Engineer: The target is an oxidoreductase C-terminal domain-containing protein from Streptomyces.

Target sequence: MPGNTLTLRGTSGGGDGWSVCRLRGDRLTAVLAVDRPRDLAQARRLITAATPVDPGRIADPDAPLKTAARAAVGEAVGAV

Starting antibody Fv, numbered sequentially along each chain: VH: EVQLVESGGGLVQPGGSLRLSCAASGFTFSLHSMNWVRQAPGKGLEWVGFIRSKLYGETTEYSTSVKGRFTISRDNSKNTLYLQMNSLRAEDTAVYYCARAKVDIGFVFWGQGTLVTVSS VL: DIQMTQSPSSLSASVGDRVTITCRASSSLDSVHWYQQKPGKAPKLLIYDTSSLQSGVPSRFSGSGSGTDYTLTISSLQPEDFATYYCQQDSYRPYTFGQGTKLEIK

Predicted structure:
């Protein structure tokens, strides 16, 4: 059954903030954030807009969730 | 309290090598990504690169200016971050800072830096 | 790589002045952070996520902006505010800083 993937960002119990993102395919569907207000805000926008995301980028705890969004100009985001 | 202390700076000839260390305390080192940031004398700040936490495989990323010449590593049993610098050039002359970001906030924790001078 | 361009590169001002420093990014960003650095010292984080004050930073500092244009404002300059200021993006790797704005006593 195609199901949800849970992705941890950061480490619970590490003395810093963390979050868990739920994905279905290339869509972010839920977030739980502890002391990660930037993740909460950005995840809410991605979920509400149903923005396609790169699941590998969601798994990068050192980058804002916004950077996982697919650009309007293509499948990959290139530096200009 | 978080403390970061760099060491290993000094004078080195062009083409030479040098290894910097950063001793960390006051936090669980293995759970955090760690960064190197440098500043040439009288110039601005430049991110050198980082190494991810143990959970994320300790993978590394580098700025374009140092990729292929510099290697970041860590020893979690010693709470120590390293920067191996090879094929050094005059433009690598800088104060090198060890830094840790606080999640979603940016570089909150900095060492005092160690000076590397690349000169004949 | 994202280029961050600060304006002005240097500025002379008097105690009590209102100072505005701008930071322009070569591509749209999520947010920027601002740092203060005094000679011989490591940078100190002032403003994160565009407009949030770091703990211990006086309320005369404020930040704003979106997209490619961001500002740092000091509402009434104090003697201890003479320093160099850097903006920084962490939306995309490599992380990049502006070239700095040196704020000097007039």
């Amino acid at each position: 059954m195609p199901g949800n993937t849970l992705t941890l960002r950061g480490t619970s119990g590490g003395g810093d903030g963390w979050s868990v993102c739920r994905l279905r395919g290339d869509r972010l569907t839920a977030v739980l954030a502890v002391d990660r207000p930037r993740d909460l805000a950005q995840a809410r926008r991605l979920i509400t807009a149903a923005t396609p995301v790169d699941p590998g980028r969601i798994a990068d705890p050192d980058a804002p969730l916004k950077t996982a969004a697919r650009a309007a100009v293509g499948e990959a985001v290139g530096a200009v | 309290e978080v403390q970061l202390v760099e060491s290993g700076g000094g004078l080195v000839q062009p083409g030479g090598s040098l290894r910097l260390s950063c001793a960390a305390s006051g936090f669980t080192f293995s759970l955090h990504s760690m960064n190197w940031v440098r500043q040439a004398p009288g110039k601005g700040l430049e991110w050198v690169g980082f190494i991810r936490s143990k959970l994320y495989g300790e993978t590394t990323e580098y700025s374009t200016s140092v990729k292929g010449r510099f290697t970041i590593s860590r020893d979690n049993s010693k709470n120590t971050l390293y920067l191996q610098m090879n094929s050094l050039r005059a433009e690598d002359t800088a104060v090198y800072y060890c830094a840790r970001a606080k999640v979603d906030i940016g570089f909150v924790f900095w060492g005092q830096g160690t000076l590397v001078t690349v000169s004949s | 790589d994202i280029q961050m361009t600060q304006s002005p590169s240097s500025l002379s001002a008097s105690v009590g002045d209102r100072v505005t420093i701008t930071c322009r990014a070569s591509s749209s960003l999520d947010s920027v952070h601002w740092y203060q650095q005094k000679p011989g010292k490591a940078p100190k984080l002032l403003i994160y996520d565009t407009s949030s004050l770091q703990s211990g930073v006086p309320s005369r500092f404020s930040g704003s902006g979106s997209g490619t244009d961001y500002t740092l404002t000091i509402s009434s300059l104090q003697p201890e505010d003479f320093a160099t200021y850097y903006c920084q993006q962490d939306s995309y790797r490599p992380y990049t800083f502006g070239q700095g704005t040196k704020l000097e006593i007039k």

Analyst: All structures and outcomes here are computed predictions, untested by experiment.

Engineer: Would a mutant with heavy-chain R52F+Y56K and light-chain S91D bind more weakly than the starting design, or more strongly?

Analyst: Far more weakly, by the prediction, so the start remains our template, the best design so far. There, heavy-chain Arg52 forms a salt bridge with target Asp60, while heavy-chain Tyr56 hydrogen-bonds to the backbone of target Leu8 and Gly10 and rests against Pro61. Light-chain Ser91 only grazes the target. The mutant cannot be placed reliably, so its contacts are unknown, and no single mutation can take the blame.

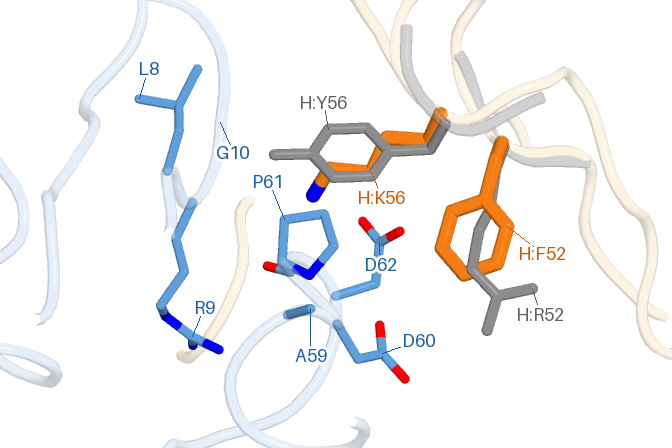
Heavy-chain Y56K+R52F laid onto the template's pose near target Leu8, Gly10, Asp60 and Pro61, with old side chains gray, new ones orange and target residues blue. Only one of the repeated predictions is pictured each time, with dashes for its possible hydrogen bonds; the text follows the consensus of the predictions, so the two can differ.

Engineer: If we make heavy-chain H32Q+D104A and light-chain L29I, do we lose affinity?

Analyst: No, predicted affinity is roughly kept, and the template stays. Heavy-chain residue 32 trades packing against target Asp16 for a hydrogen bond to the Gly14 backbone. Heavy-chain Ala104 still holds target Arg38 through packing and its own backbone. It gives up aspartate's hydrogen bonds but also removes a negative charge beside target Asp39, effects that may cancel. Light-chain residue 29 loses only a marginal contact with target Lys66.

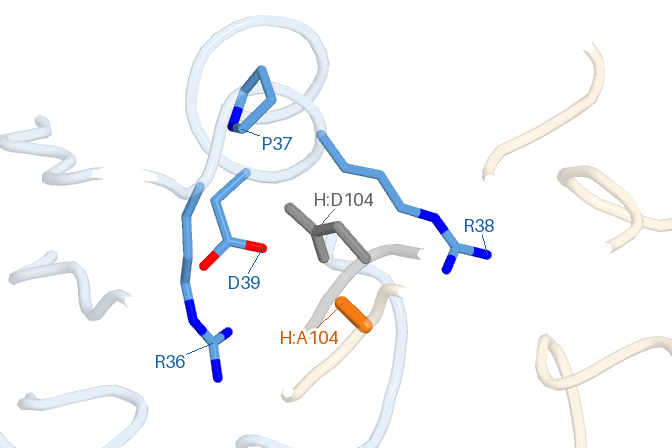
Heavy-chain D104A beside target Arg36, Pro37, Arg38 and Asp39.

Engineer: Does binding survive light-chain S91A intact?

Analyst: Yes, and it is predicted to improve. The serine hardly reaches target Pro64 and Thr67, whereas alanine settles against Pro64. A methyl group probably suits the nonpolar proline ring better than a hydroxyl does. This mutant becomes the template.

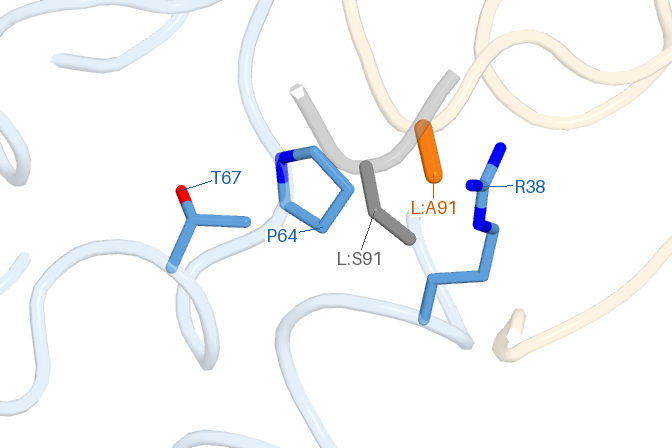
Light-chain S91A with target Arg38, Pro64 and Thr67.

Engineer: True or false: light-chain R93L makes the antibody a weaker binder.

Analyst: True, it is predicted to become much weaker, so we keep the arginine. Although close to the positive target Arg57, light-chain Arg93 makes a salt bridge with target Asp60 and a hydrogen bond to the Asp62 backbone. A leucine side chain can supply neither, which probably explains the loss, though the mutant has no trustworthy pose to inspect.

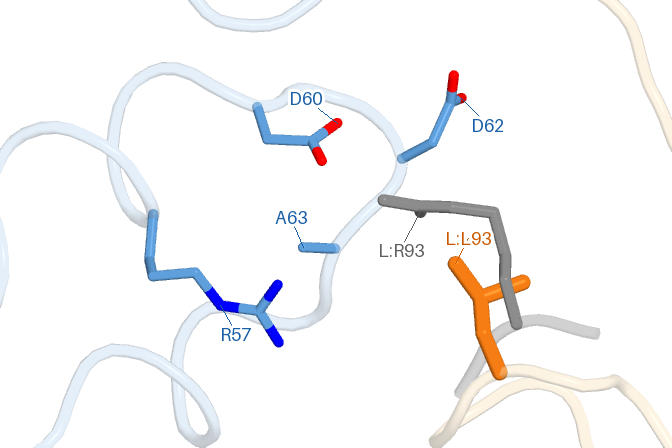
Light-chain R93L with target Arg57, Asp60 and Asp62.

Engineer: Is heavy-chain V103S+D104E with light-chain A91K harmful or helpful?

Analyst: Harmful, the prediction suggests, and the template stands. Heavy-chain Ser103 hydrogen-bonds to target Arg36, where valine lay against both Arg36 and Asp16. Heavy-chain Glu104 bonds to the backbone of target Asp39 but brings a like charge near it. Light-chain Lys91 contacts target Arg57 and Thr67 instead of Pro64. Elsewhere, light-chain Asp30 and Asp90 lose their salt bridges to target Arg38, which may outweigh a new one between light-chain Asp49 and target Lys66.

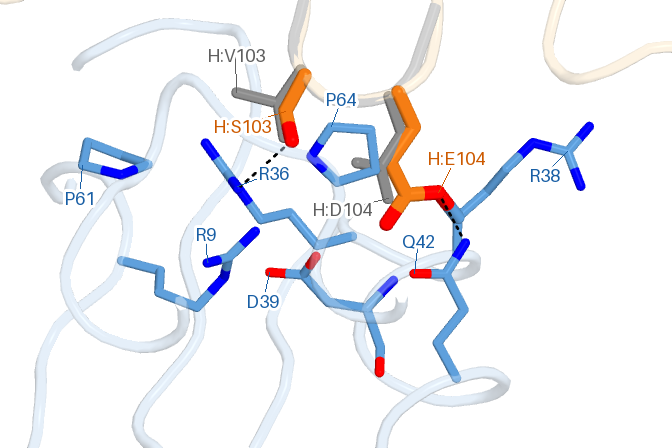
Heavy-chain D104E+V103S near target Arg36, Arg38 and Asp39, with the template laid onto the mutant's pose.

Engineer: Compare the heavy-chain D104Q mutant with the template: which binds more tightly?

Analyst: The mutant, as modelled, so it becomes the template. Aspartate lay against target Arg38 and bonded to its backbone. Glutamine keeps those contacts, adds packing against target Arg36, and hydrogen-bonds to both the backbone and side chain of Asp39. A neutral amide can donate as well as accept hydrogen bonds, which plausibly suits this acidic neighbor better than aspartate or glutamate does.

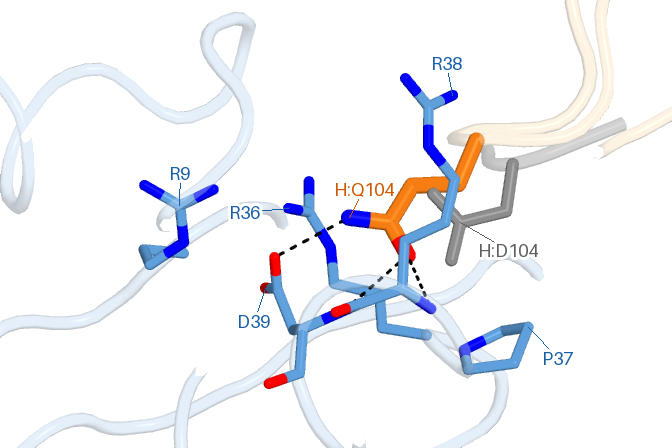
Heavy-chain D104Q with target Arg36, Arg38 and Asp39.

Engineer: Would heavy-chain L55I with light-chain S31T+R93E bind more weakly than the template, or more strongly?

Analyst: More weakly is the expectation, so none of these is kept. Light-chain Glu93 loses arginine's bonds to target Asp60 and Asp62 and puts a negative charge beside both. Heavy-chain residue 55 loosens its contact with target Thr11, while light-chain Thr31 sits more snugly against target Arg38. The charge reversal is the likeliest cause, given the earlier leucine result, but it is not isolated here.

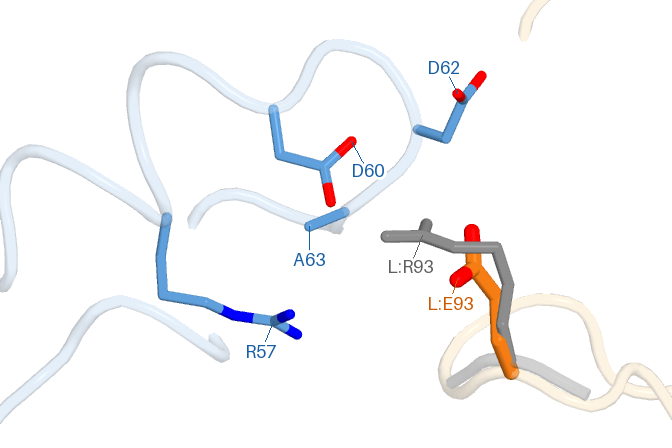
Light-chain R93E with target Arg57, Asp60 and Asp62.

Engineer: If we make heavy-chain S53D+L55N+I105K, do we lose affinity?

Analyst: No, we gain predicted affinity, and all three join the template. Heavy-chain Asp53 hydrogen-bonds to target Thr11, which serine only skimmed, while heavy-chain Asn55 gives up most of leucine's packing there. Heavy-chain Ile105 had no consistent partner, but lysine forms a salt bridge with target Asp35 and lies against Pro37. Either new polar contact could be responsible, since they arrive together.

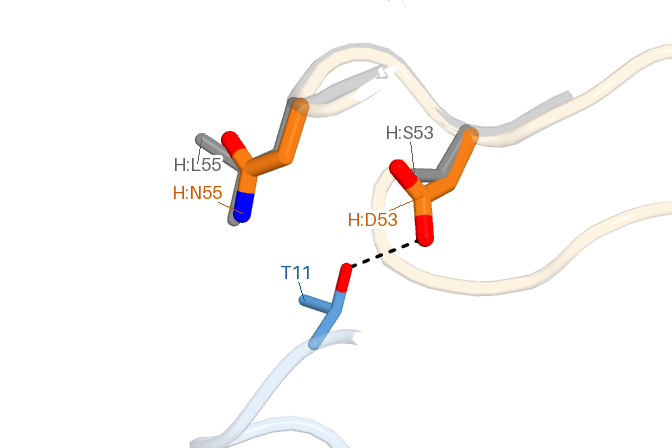
Heavy-chain L55N+S53D beside target Thr11.

Engineer: Does binding survive heavy-chain H32A intact?

Analyst: No, computed binding weakens, so histidine stays. It hydrogen-bonds to the backbone of target Gly14 and leans on Asp16, and alanine appears too short for either. Heavy-chain Lys102 picks up contacts with that target loop, but heavy-chain Gln104 loses some hydrogen bonding to target Arg38 and Asp39.

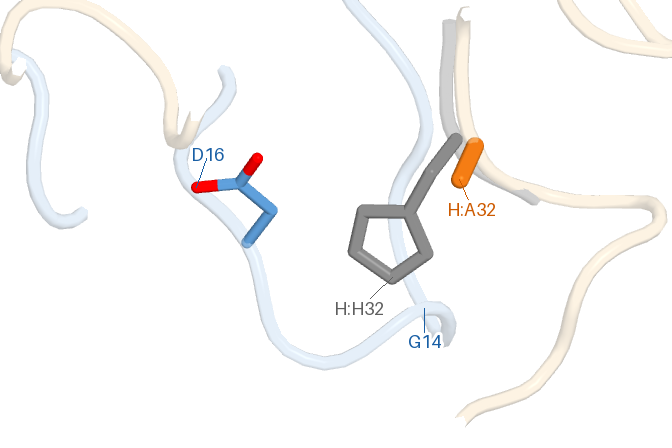
Heavy-chain H32A with target Gly14 and Asp16.

Engineer: True or false: light-chain S28E makes the antibody a weaker binder.

Analyst: False; its predicted binding barely shifts. Neither serine nor glutamate engages the target consistently, so the added charge seems to go unused. The template is unchanged.

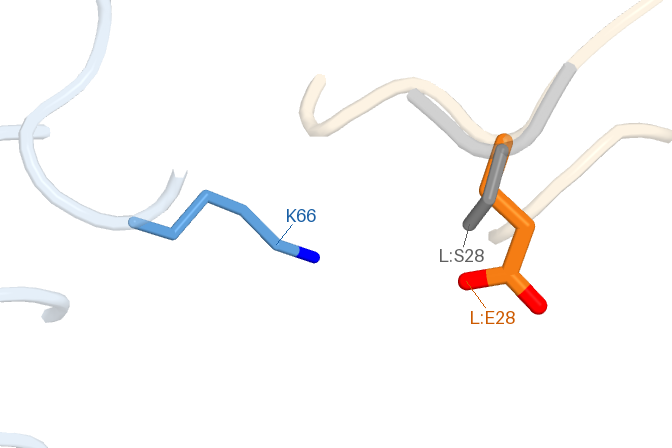
Light-chain S28E with target Lys66.

Engineer: Is heavy-chain R52H with light-chain D30Q+A91F harmful or helpful?

Analyst: Very harmful, according to the prediction, so we keep the template. Heavy-chain Arg52, which now pairs with target Asp62, gives way to a histidine that hydrogen-bonds to Asp60 and Asp62. Light-chain Gln30 retains the hydrogen bond to target Gln42 but loses the salt bridge to Arg38. Light-chain Phe91 spreads from target Pro64 onto Lys66 and Thr67. The added contacts apparently cannot replace the lost charge pairs, though the bulky ring could itself be a problem.

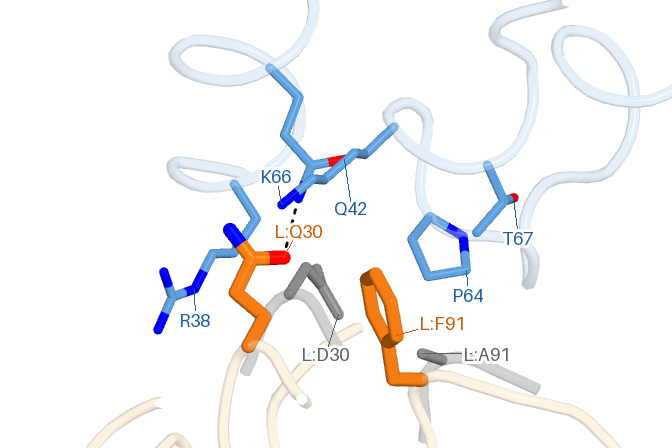
Light-chain D30Q+A91F with target Arg38, Gln42, Pro64, Lys66 and Thr67.

Engineer: Compare the light-chain Y95W mutant with the template: which binds more tightly?

Analyst: Neither; they look equivalent in the prediction, and tyrosine stays. Both rings merely brush target Asp62. Heavy-chain Gln104 loses its hydrogen bond to the target Asp39 backbone, at no evident cost.

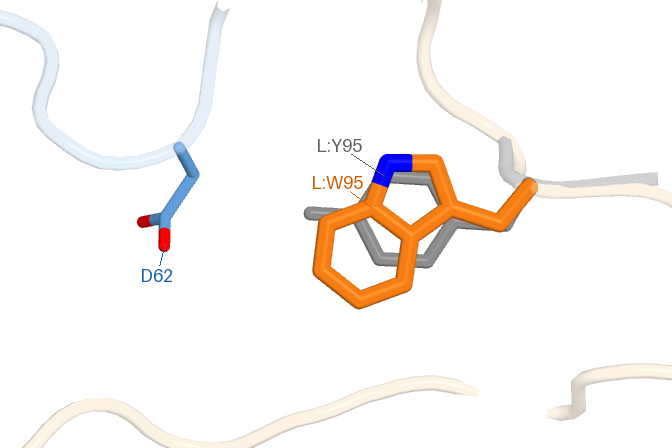
Light-chain Y95W beside target Asp62.

Engineer: Would heavy-chain H32S+R52Q+Q104T bind more weakly than the template, or more strongly?

Analyst: Much more weakly, as computed, so the template holds. Heavy-chain Ser32 scarcely reaches target Gly14 and lets go of Asp16. Heavy-chain Gln52 offers target Asp62 a hydrogen bond in place of a salt bridge. Heavy-chain Thr104 still rests on target Arg38 but lacks glutamine's hydrogen bonds. Losses at these separate patches probably add up.

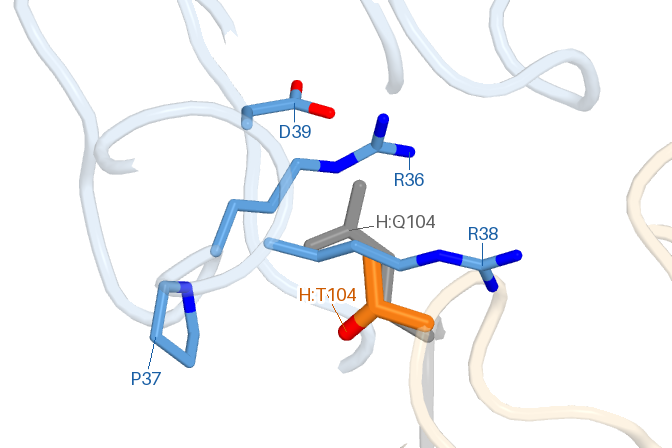
Heavy-chain Q104T with target Arg36, Arg38 and Asp39.

Engineer: If we make heavy-chain A101L, do we lose affinity?

Analyst: Yes, predicted affinity falls, and alanine stays. Both side chains only graze target Asp16, so the local contacts do not explain it. Farther away, light-chain Asp30 switches its salt bridge from target Arg38 to Lys66, and the heavy-chain Gln104 backbone loses its bond to Arg38. The larger residue may shift how the antibody sits.

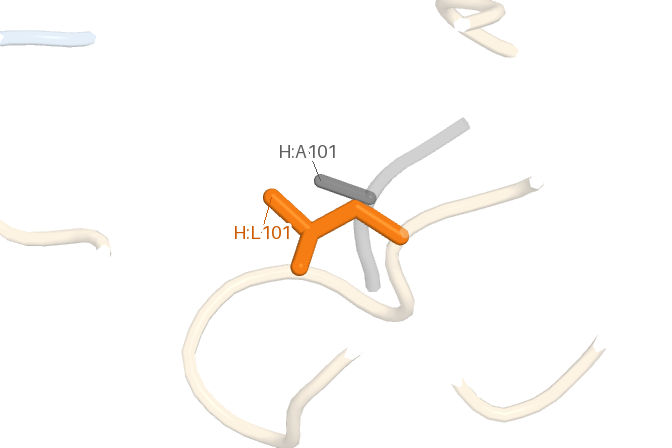
Heavy-chain A101L, with no target residue near enough to be drawn.

Engineer: Does binding survive heavy-chain R52N intact?

Analyst: No, it is expected to weaken, so arginine is retained. The short, neutral asparagine hardly reaches target Asp62, and that salt bridge disappears. Light-chain Arg93 forms its own salt bridge with Asp62 but gives up its bond to that residue's backbone. This suggests the target's acidic loop is best served by both arginines.

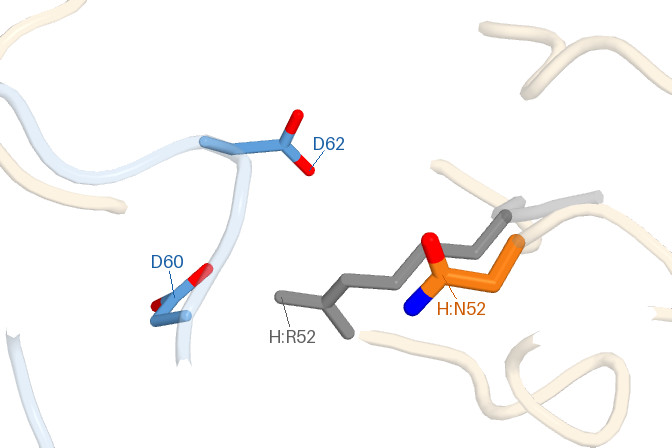
Heavy-chain R52N with target Asp60 and Asp62.

Engineer: True or false: heavy-chain Y56L with light-chain D30G+Y92L makes the antibody a weaker binder.

Analyst: True, it is modelled as far weaker, and the template stays. Heavy-chain Leu56 still lies against target Gly10 and Pro61 but has no hydroxyl to bond to the Leu8 and Gly10 backbone. Light-chain Gly30 abandons target Arg38, Gln42 and Pro64, and light-chain Leu92 keeps only a trace of the contact with target Thr67. The share of each mutation is unresolved.

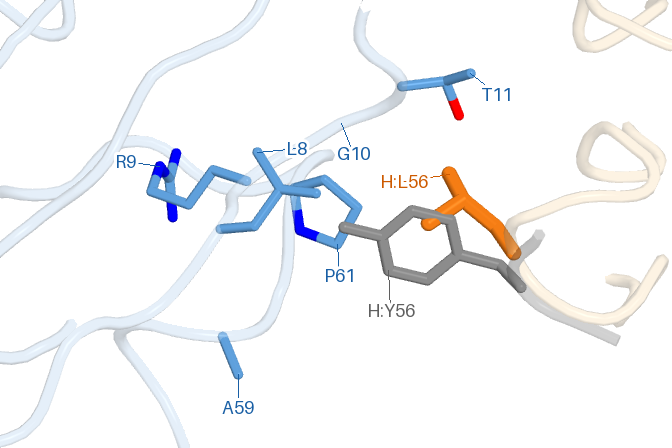
Heavy-chain Y56L with target Leu8, Gly10 and Pro61.

Engineer: Which design is best overall?

Analyst: The one carrying heavy-chain S53D+L55N+D104Q+I105K and light-chain S91A. It is predicted to bind far better than the start, with a confidently modelled interface.

Its sequence: VH: EVQLVESGGGLVQPGGSLRLSCAASGFTFSLHSMNWVRQAPGKGLEWVGFIRDKNYGETTEYSTSVKGRFTISRDNSKNTLYLQMNSLRAEDTAVYYCARAKVQKGFVFWGQGTLVTVSS VL: DIQMTQSPSSLSASVGDRVTITCRASSSLDSVHWYQQKPGKAPKLLIYDTSSLQSGVPSRFSGSGSGTDYTLTISSLQPEDFATYYCQQDAYRPYTFGQGTKLEIK

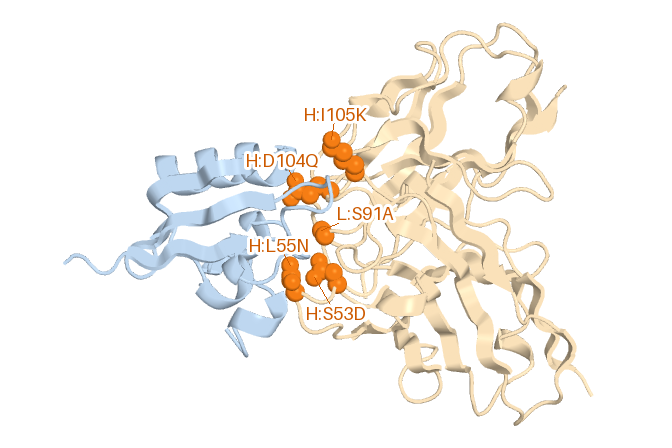
The whole final complex, with the target pale blue, the antibody pale orange and side chains that differ from the start as orange spheres.

Engineer: What does this target want from a binder?

Analyst: The predictions favor matching its charges patch by patch. Target Asp60 and Asp62 call for arginines at heavy-chain 52 and light-chain 93, where every replacement tried comes with weaker predicted binding. Target Arg38 pairs with light-chain Asp30 and Asp90, although neither is tested alone. Beside target Arg38 and Asp39, heavy-chain 104 does best with glutamine's neutral amide.

They also favor side chains that hydrogen-bond to the target's exposed backbone: heavy-chain His32 and, on evidence from combined mutations, Tyr56. Light-chain 91 benefits from a small nonpolar alanine against target Pro64. Heavy-chain Asp53 and Lys105, facing target Thr11 and Asp35 respectively, are favored as a group with heavy-chain Asn55.

The predictions argue against neutralizing or reversing the interface arginines, shortening heavy-chain 32 to alanine, and adding bulk at heavy-chain 101. The mutations tried at the fringe, light-chain 28 and 95, offer no expected gain.